# Editing a nanobody against a TetR-type protein

The binder covers a mostly helical patch of an HTH TetR-type domain-containing protein. This surface mixes nonpolar and small polar side chains with several acidic ones, and it runs into a short loop.

Target sequence: MGRRRAFDEDEVVRAAVELFGGRSYDGVSIDDLVNHLGVHRNSLYKTFGSKRGLYLVALRRHLADDVRPLAETLAAATDAATALRLVTSADLGLLLLAAAERAPADEEVATEVTTALATVDQAIADALGIPIDLAAALTATALGLRLRGDPGGAGAALTRRLDPLD

The binder is a nanobody (VHH) of 122 residues.

Starting sequence: QVQLQESGGGLVQAGGSLRLSCAASGRTFDLQAMGWFRQAPGKEREFVAAVILIVGKTYNADSVKGRFTISRDNAKNTVSLQMNSLKPEDTAVYYCAAQPKIRNPRTSYDYWGQGTQVTVSS

Co-folded model of the target and the binder:
């Protein structure tokens, strides 16, 4: 009797965060999940209901483990350059894929993405004492720089122009 | 490539104090967090403390809160763990860890030191 029990649910969800975050929703099959997670297909369906069900649980775990700590850390930022560096340095892969891939077609994913981004925007606005629209622009800039793979120059150039912000 | 070197471990009596240090070398300007974990014989490795380097925000495990203090010296790429009121239960190998991304500071680290032994005798 080497069968796993329901206690492996946390491990399954963490692995799903990695798999979906690396290969997107459509890029991961049920067979990929079975093979990567080491669980039976029936167990996945019984526990999570569907691939979409597992995806939503994984997305919420990613938001709790990676995005909320970013928002908490942003509270200690004292300038736009620091806030930009924190967002660009965070592990946000699944959030970005969810926003681009699934949110347009899945209202529940769209709500999770919108809420997560609003939380980051508000953390920046509160930390820097700036309007929420400007905070959202900084968030968008950080996410765009991540997608470009720009490790150094463009963000620093922008924040030099924005400092001092009143 | 980041290398981590712990120091300051040793033998101390219960109620005593010890200060651990961890020096980071190599490509350190990317580091976002550093922390301490420990592993006692026959037990799983557990989180002790962490600091987010750019902003100085710290995290402590409940079991060491009020007794252990993590601090940073960014100019030297060093973090320290001041351990006060030590108990025999604190006996473990202490590992320094570092992360180039902002992630959950209690769990997610890419770089690890080789560890330093702390032994607290009765």
């Amino acid at each position: 009797m080497g069968r796993r029990r329901a206690f492996d649910e946390d491990e399954v969800v963490r692995a799903a965060v990695e798999l979906f975050g690396g290969r997107s929703y459509d890029g991961v099959s049920i067979d990929d999940l079975v093979n990567h997670l080491g669980v039976h297909r029936n167990s996945l369906y019984k526990t999570f209901g569907s691939k979409r069900g597992l995806y939503l649980v994984a997305l919420r775990r990613h938001l709790a483990d990676d995005v909320r700590p970013l928002a908490e850390t942003l509270a200690a930022a004292t300038d736009a350059a620091t806030a930009l560096r924190l967002v660009t340095s965070a592990d946000l892969g699944l959030l970005l894929l969810a926003a681009a891939e699934r949110a347009p077609a899945d209202e529940e994913v769209a709500t999770e993405v919108t809420t997560a981004l609003a939380t980051v925007d508000q953390a920046i606005a509160d930390a820097l004492g700036i309007p929420i629209d400007l905070a959202a622009a900084l968030t968008a800039t950080a996410l765009g720089l991540r997608l470009r793979g720009d490790p150094g120059g463009a963000g620093a150039a922008l924040t030099r122009r924005l400092d001092p912000l009143d | 490539q980041v290398q981590l070197q712990e120091s300051g471990g040793g033998l101390v009596q219960a109620g005593g104090s010890l200060r651990l240090s961890c020096a980071a070398s190599g490509r350190t300007f990317d580091l976002q967090a550093m922390g301490w974990f420990r592993q006692a014989p026959g037990k799983e490795r557990e989180f002790v403390a962490a600091v987010i380097l750019i902003v100085g925000k710290t995290y402590n495990a409940d079991s060491v809160k009020g007794r252990f203090t993590i601090s940073r010296d960014n100019a030297k790429n060093t973090v320290s763990l001041q351990m006060n009121s030590l108990k025999p239960e604190d006996t473990a190998v202490y590992y320094c860890a570092a992360q180039p991304k902002i992630r959950n500071p209690r769990t997610s680290y890419d770089y690890w030191g080789q560890g330093t032994q702390v032994t607290v005798s009765s």

All structures and binding verdicts here come from computed predictions of the interface, and none has been checked by experiment. Numbering is sequential along each chain and follows no antibody scheme. Each design is made from the best one so far, the current lead, and its edits carry forward only if it improves on that lead.

## Q99M and P100R

Both positions are in the binder's CDR3. Gln99 has no lasting contact with the target, and Pro100 only grazes target Ser89.

When Q99M and P100R are applied, predicted binding stays about the same. Met99 also lacks a lasting contact and Arg100 still just brushes Ser89, so these side chains probably contribute little to the interface. The starting design remains the lead.

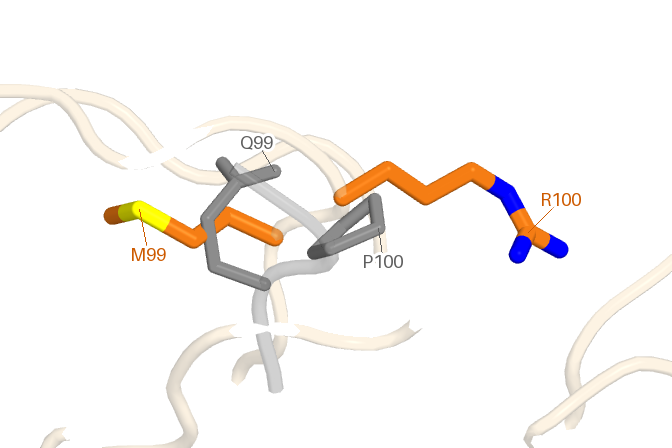
Q99M and P100R, with old side chains in gray and new ones in orange; target residues, blue in other close-ups, are too distant to be drawn. Each close-up shows one of several predicted models, with close polar atoms joined by dashes; only those that persist from model to model count as bonds in the text.

## S108R

Ser108, further along CDR3, makes no consistent contact with the target.

Compared with the current lead, the S108R variant is predicted to bind far better. Arg108 forms salt bridges with target Asp66 and Asp91, and binder Tyr59 gains a hydrogen bond to target Thr73. A long, positive side chain apparently reaches acidic groups that serine cannot. This design becomes the lead.

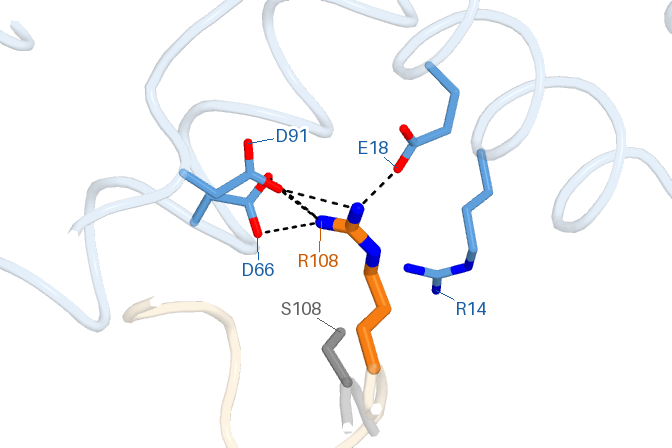
S108R with target Arg14, Glu18, Asp66 and Asp91.

## R103N

Arg103 in CDR3 lies against target Asp91 and forms a salt bridge with it.

The predicted consequence of R103N is weakened binding. Asn103 still touches Asp91 and hydrogen-bonds to its backbone, but the charge pairing is gone. Binder Ile102 also loses target Leu70, and binder Asn104 loses its backbone hydrogen bond to target Asp65. A neutral amide seems a poor substitute beside this acid, and Arg103 stays.

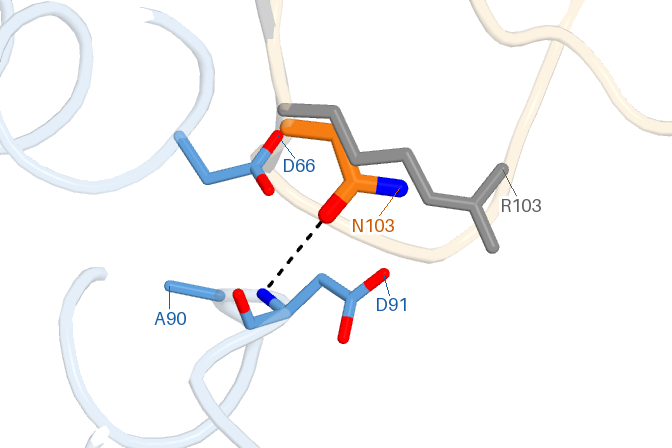
R103N with target Asp66, Ala90 and Asp91.

## I102A and R103F

Ile102 in CDR3 nestles among target Leu70, Leu86, Ser89 and Ala90, and its backbone hydrogen-bonds to those of Ser89 and Asp91. Its neighbor Arg103 pairs with target Asp91.

These edits, when placed in the current lead, shift predicted binding sharply for the worse. The nanobody can no longer be placed reliably on the target. Removing nonpolar bulk and a salt bridge together is a plausible cause, though this design cannot divide the blame. Both edits are dropped.

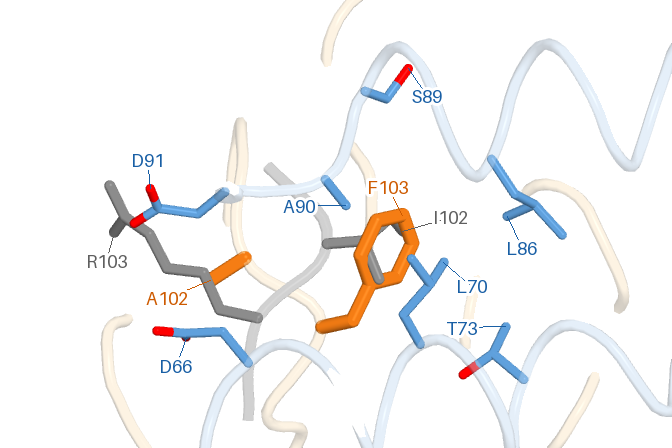
I102A and R103F with target residues including Leu70, Leu86, Ser89 and Asp91.

## N104Q

Asn104 in CDR3 rests on target Asp65, and their backbones share a hydrogen bond.

Following N104Q, the complex is predicted to be less stable. Gln104 keeps the backbone bond but no longer rests on Asp65. Binder Tyr59 loses its bond to target Thr73, while binder Ile102 and Arg103 lose their packing against target Leu70 and Asp91, respectively. The extra methylene may unsettle how the loop sits. The lead is unchanged.

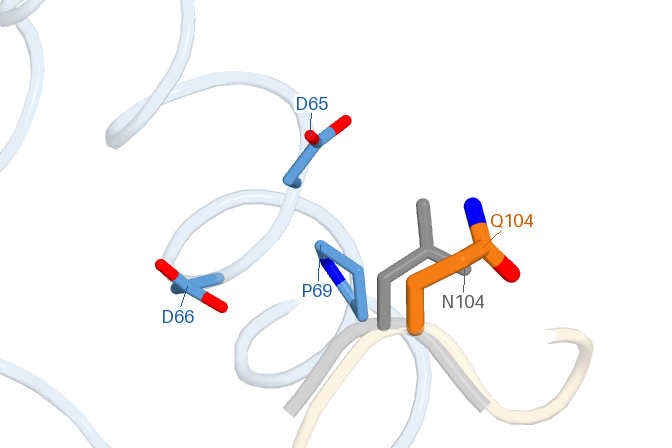
N104Q with target Asp65, Asp66 and Pro69.

## R108Y

In the current lead, binder Arg108 bridges target Asp66 and Asp91.

What R108Y produces is weaker predicted binding. Tyr108 touches target Arg14 and Asp65 and hydrogen-bonds to the latter, but the salt bridges vanish, as does the bond from binder Tyr59 to target Thr73. The new neutral contacts apparently do not repay the lost charge, so arginine stays.

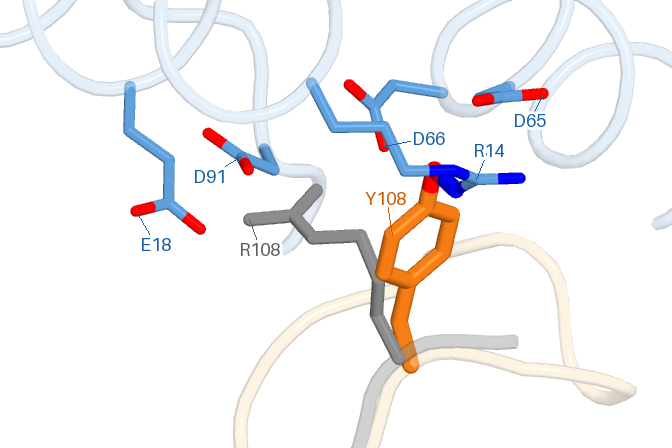
R108Y with target Arg14, Glu18, Asp65, Asp66 and Asp91.

## I102A

This time binder Ile102 changes alone. Its side chain contacts target Leu70, Leu86, Ser89 and Ala90.

When I102A is applied, binding is expected to weaken. Ala102 retains the backbone bonds to target Ser89 and Asp91 but packs only against Ala90, which suggests that isoleucine's nonpolar bulk matters in its own right. The loss is milder than with R103F included, consistent with a separate contribution from Arg103. The edit is discarded.

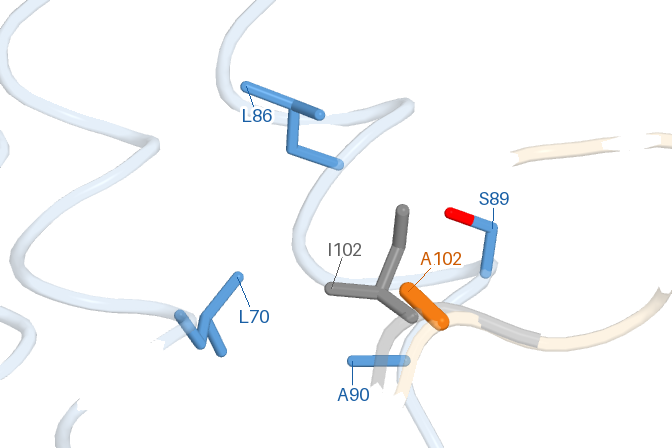
I102A with target Leu70, Leu86, Ser89 and Ala90.

## I52L

Ile52 in CDR2 sits against Thr73, on a target helix.

Set against the current lead, the I52L variant is predicted to bind far worse, and no dependable binding arrangement emerges. Leucine has the same size as isoleucine and branches one carbon further out, so shape may be the issue, but there are no new contacts to confirm that. Ile52 is retained.

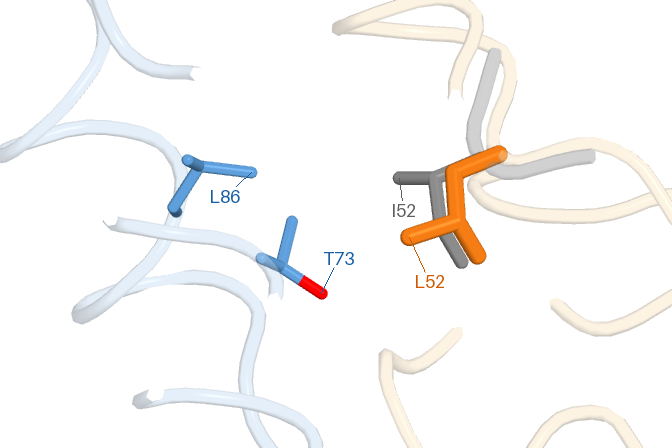
I52L with target Thr73 and Leu86.

## R108I

This edit puts a branched, nonpolar residue in place of binder Arg108, the partner of target Asp66 and Asp91.

The computed consequence is weakened binding. Ile108 touches target Asp65, and binder Arg103 picks up a salt bridge to Asp66. However, binder Tyr59 loses its bond to target Thr73, and binder Ile102 its backbone bond to Asp91. As with serine and tyrosine, the likely shortcoming is the absence of positive charge. The lead keeps Arg108.

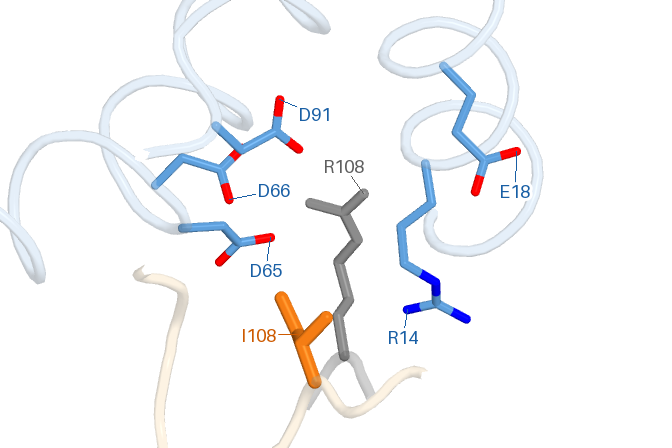
R108I with target Arg14, Glu18, Asp65, Asp66 and Asp91.

## Q32S and N104K

Gln32 in CDR1 leans on target Ser89. Asn104 in CDR3 touches target Asp65 and bonds to its backbone.

Placed in the current lead, the pair shifts predicted binding very unfavorably, leaving no trustworthy model of the complex. Serine may be too short to reach Ser89, or lysine may fit poorly despite the nearby acids. Neither edit is tested alone, and neither is kept.

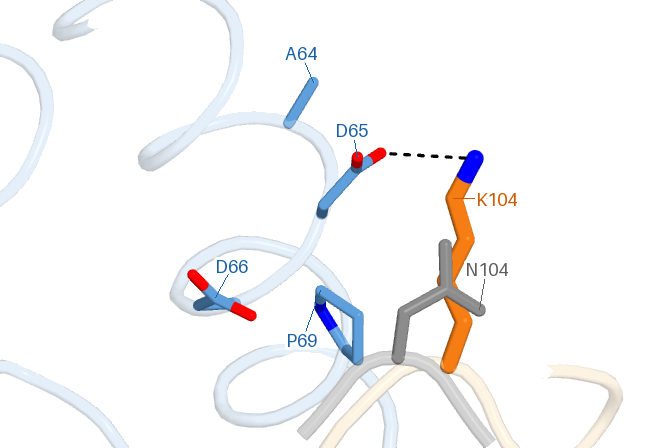
N104K with target Ala64, Asp65, Asp66 and Pro69.

## V55I and N104G

Val55 in CDR2 contacts target Ala76, while binder Asn104 lies against target Asp65.

Following V55I and N104G, the modelled complex is less stable. Ile55 meets target Thr73 and Leu86 instead of Ala76, and Gly104 keeps only the backbone bond to Asp65. Binder Lys57 loses target Glu72, and binder Ile102 loses target Leu70. The larger residue at 55 may displace CDR2, but its effect cannot be separated from that of glycine here. The lead stands.

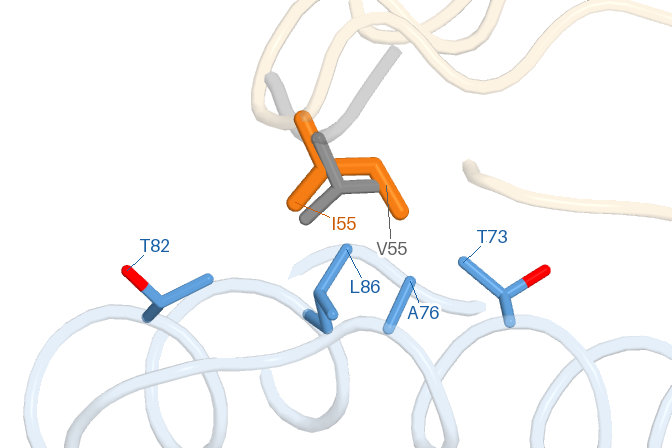
V55I with target Thr73, Ala76, Thr82 and Leu86.

## Y59F and P100Q

Tyr59 in CDR2 hydrogen-bonds to target Thr73, and Pro100 in CDR3 has only glancing contact with target Ser89.

What these edits produce is tighter predicted binding. Phe59, lacking the hydroxyl, lies against target Glu72. Gln100 has no lasting target contact, and binder Ile102 loses target Leu70. The contacts do not readily explain the gain: the ring may settle better, or replacing proline may relax CDR3. Both edits enter the new lead.

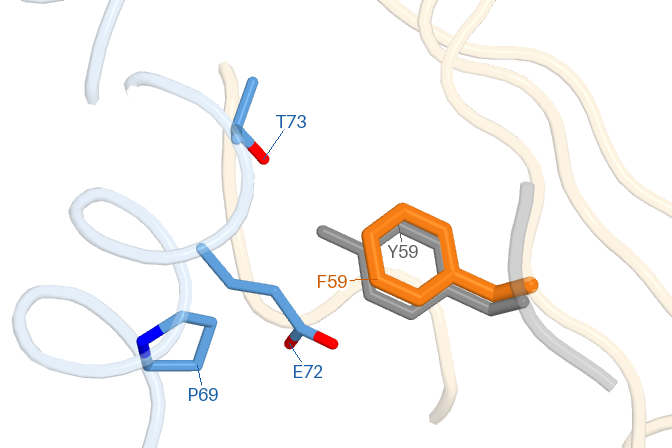
Y59F with target Pro69, Glu72 and Thr73.

## P105I

Pro105 in CDR3 makes only light contact with target Pro69.

When P105I is applied, binding is expected to weaken greatly, and the nanobody has no reliable placement. So small a contact hardly accounts for this. Proline restricts the backbone, so it may hold CDR3 in a shape that its neighbors need. Pro105 stays.

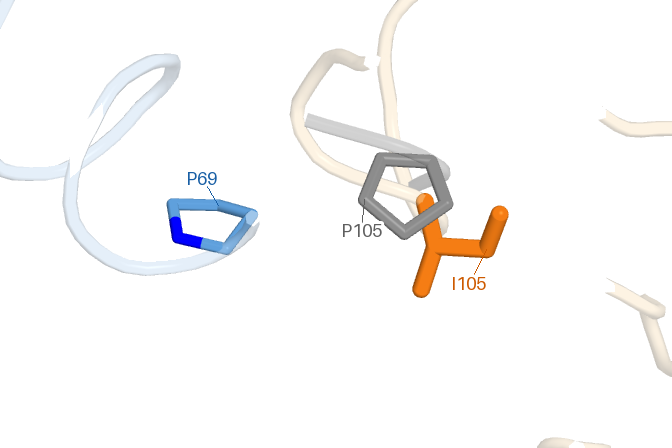
P105I with target Pro69.

## N104G

In the current lead, binder Asn104 touches target Asp65 and Pro69 and shares a backbone hydrogen bond with Asp65.

Weighed against that lead, the N104G variant is predicted to bind better. The Gly104 backbone now hydrogen-bonds to target Asp66, as does binder Thr107. Binder Lys57 gains target Thr73, and binder Phe59 moves from target Glu72 to Pro69.

Glycine's small size and flexibility probably let the loop reseat. Its earlier pairing with V55I may have suffered from that partner edit, or from lacking Phe59 and Gln100. N104G is carried forward.

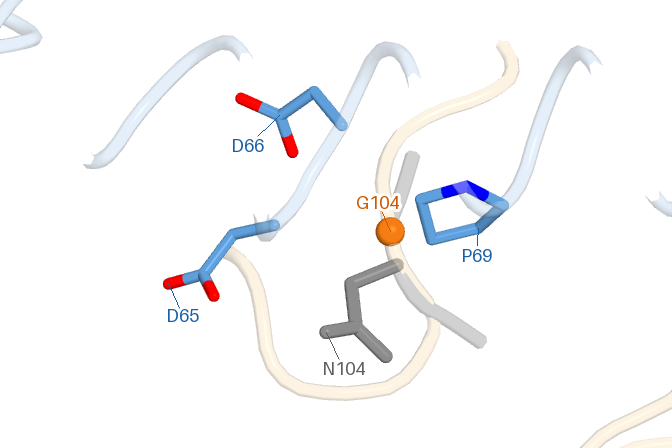
N104G with target Asp65, Asp66 and Pro69.

## I52V and G104Q

Binder Ile52 contacts target Thr73, and the backbone of binder Gly104 bonds to target Asp66.

The predicted consequence of the pair is much weaker binding. Val52 still touches Thr73, while Gln104 switches to target Asp65, with packing and a backbone bond. Binder Phe59 and Pro105 lose target Pro69, and binder Lys57 loses target Glu72. Binder Arg108, paired with target Glu18 in the lead, returns to Asp66 and Asp91 without rescuing the design.

Glutamine at 104 was also unfavorable earlier, but so was a small change at 52, so either could be responsible. Neither is kept.

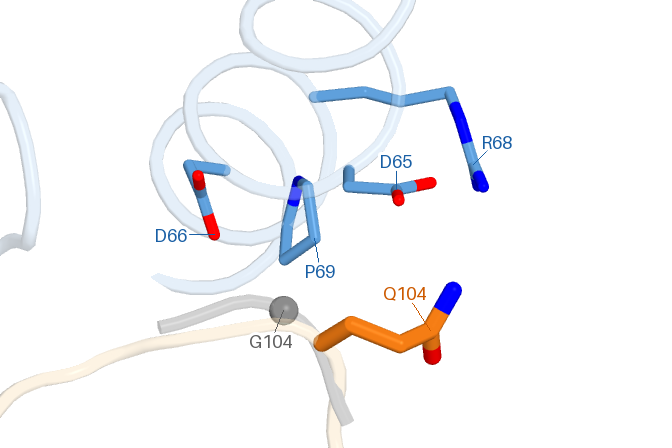
G104Q with target Asp65, Asp66, Arg68 and Pro69.

## The final design

The best design carries Y59F, P100Q, N104G and S108R. It is predicted to bind far better than the starting nanobody, and its interface is modelled with confidence.

Final sequence: QVQLQESGGGLVQAGGSLRLSCAASGRTFDLQAMGWFRQAPGKEREFVAAVILIVGKTFNADSVKGRFTISRDNAKNTVSLQMNSLKPEDTAVYYCAAQQKIRGPRTRYDYWGQGTQVTVSS

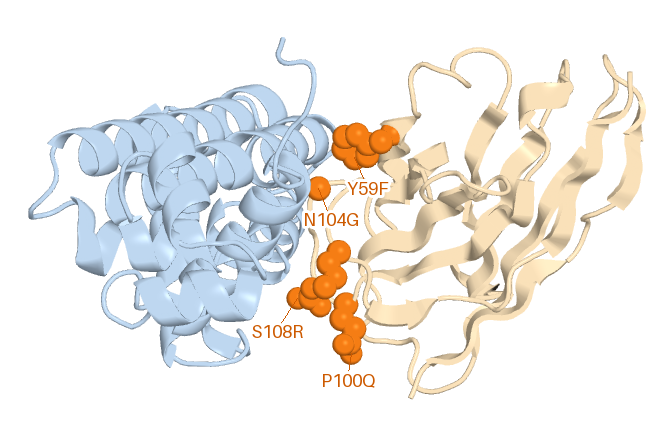
The final complex, with the target in pale blue, the binder in pale orange and the side chains that differ from the start as orange spheres.

## What this target wants from a binder

The predictions favor arginine at binder positions 103 and 108, facing the target's acids. Arg103 pairs with Asp91, while Arg108 finds Asp66 and Asp91 or, in the final design, Glu18. The neutral alternatives tried fare worse even when they make hydrogen bonds.

They also favor well-fitted nonpolar side chains: binder Ile52 against target Thr73, and binder Ile102 against target Leu86, Ser89 and Ala90, with its backbone bonded to Ser89 and Asp91. Binder Gln32, Ile54, Val55, Lys57 and Phe59 extend the footprint, though their individual contributions are not isolated. Phe59 and Gln100 are supported only as a pair.

For the shape of CDR3, the predictions favor proline at 105 and, in the final background, glycine at 104. The changes to avoid are longer side chains at 104, trimming Ile102, removing either arginine's charge, and swapping Ile52 for leucine, however conservative that looks.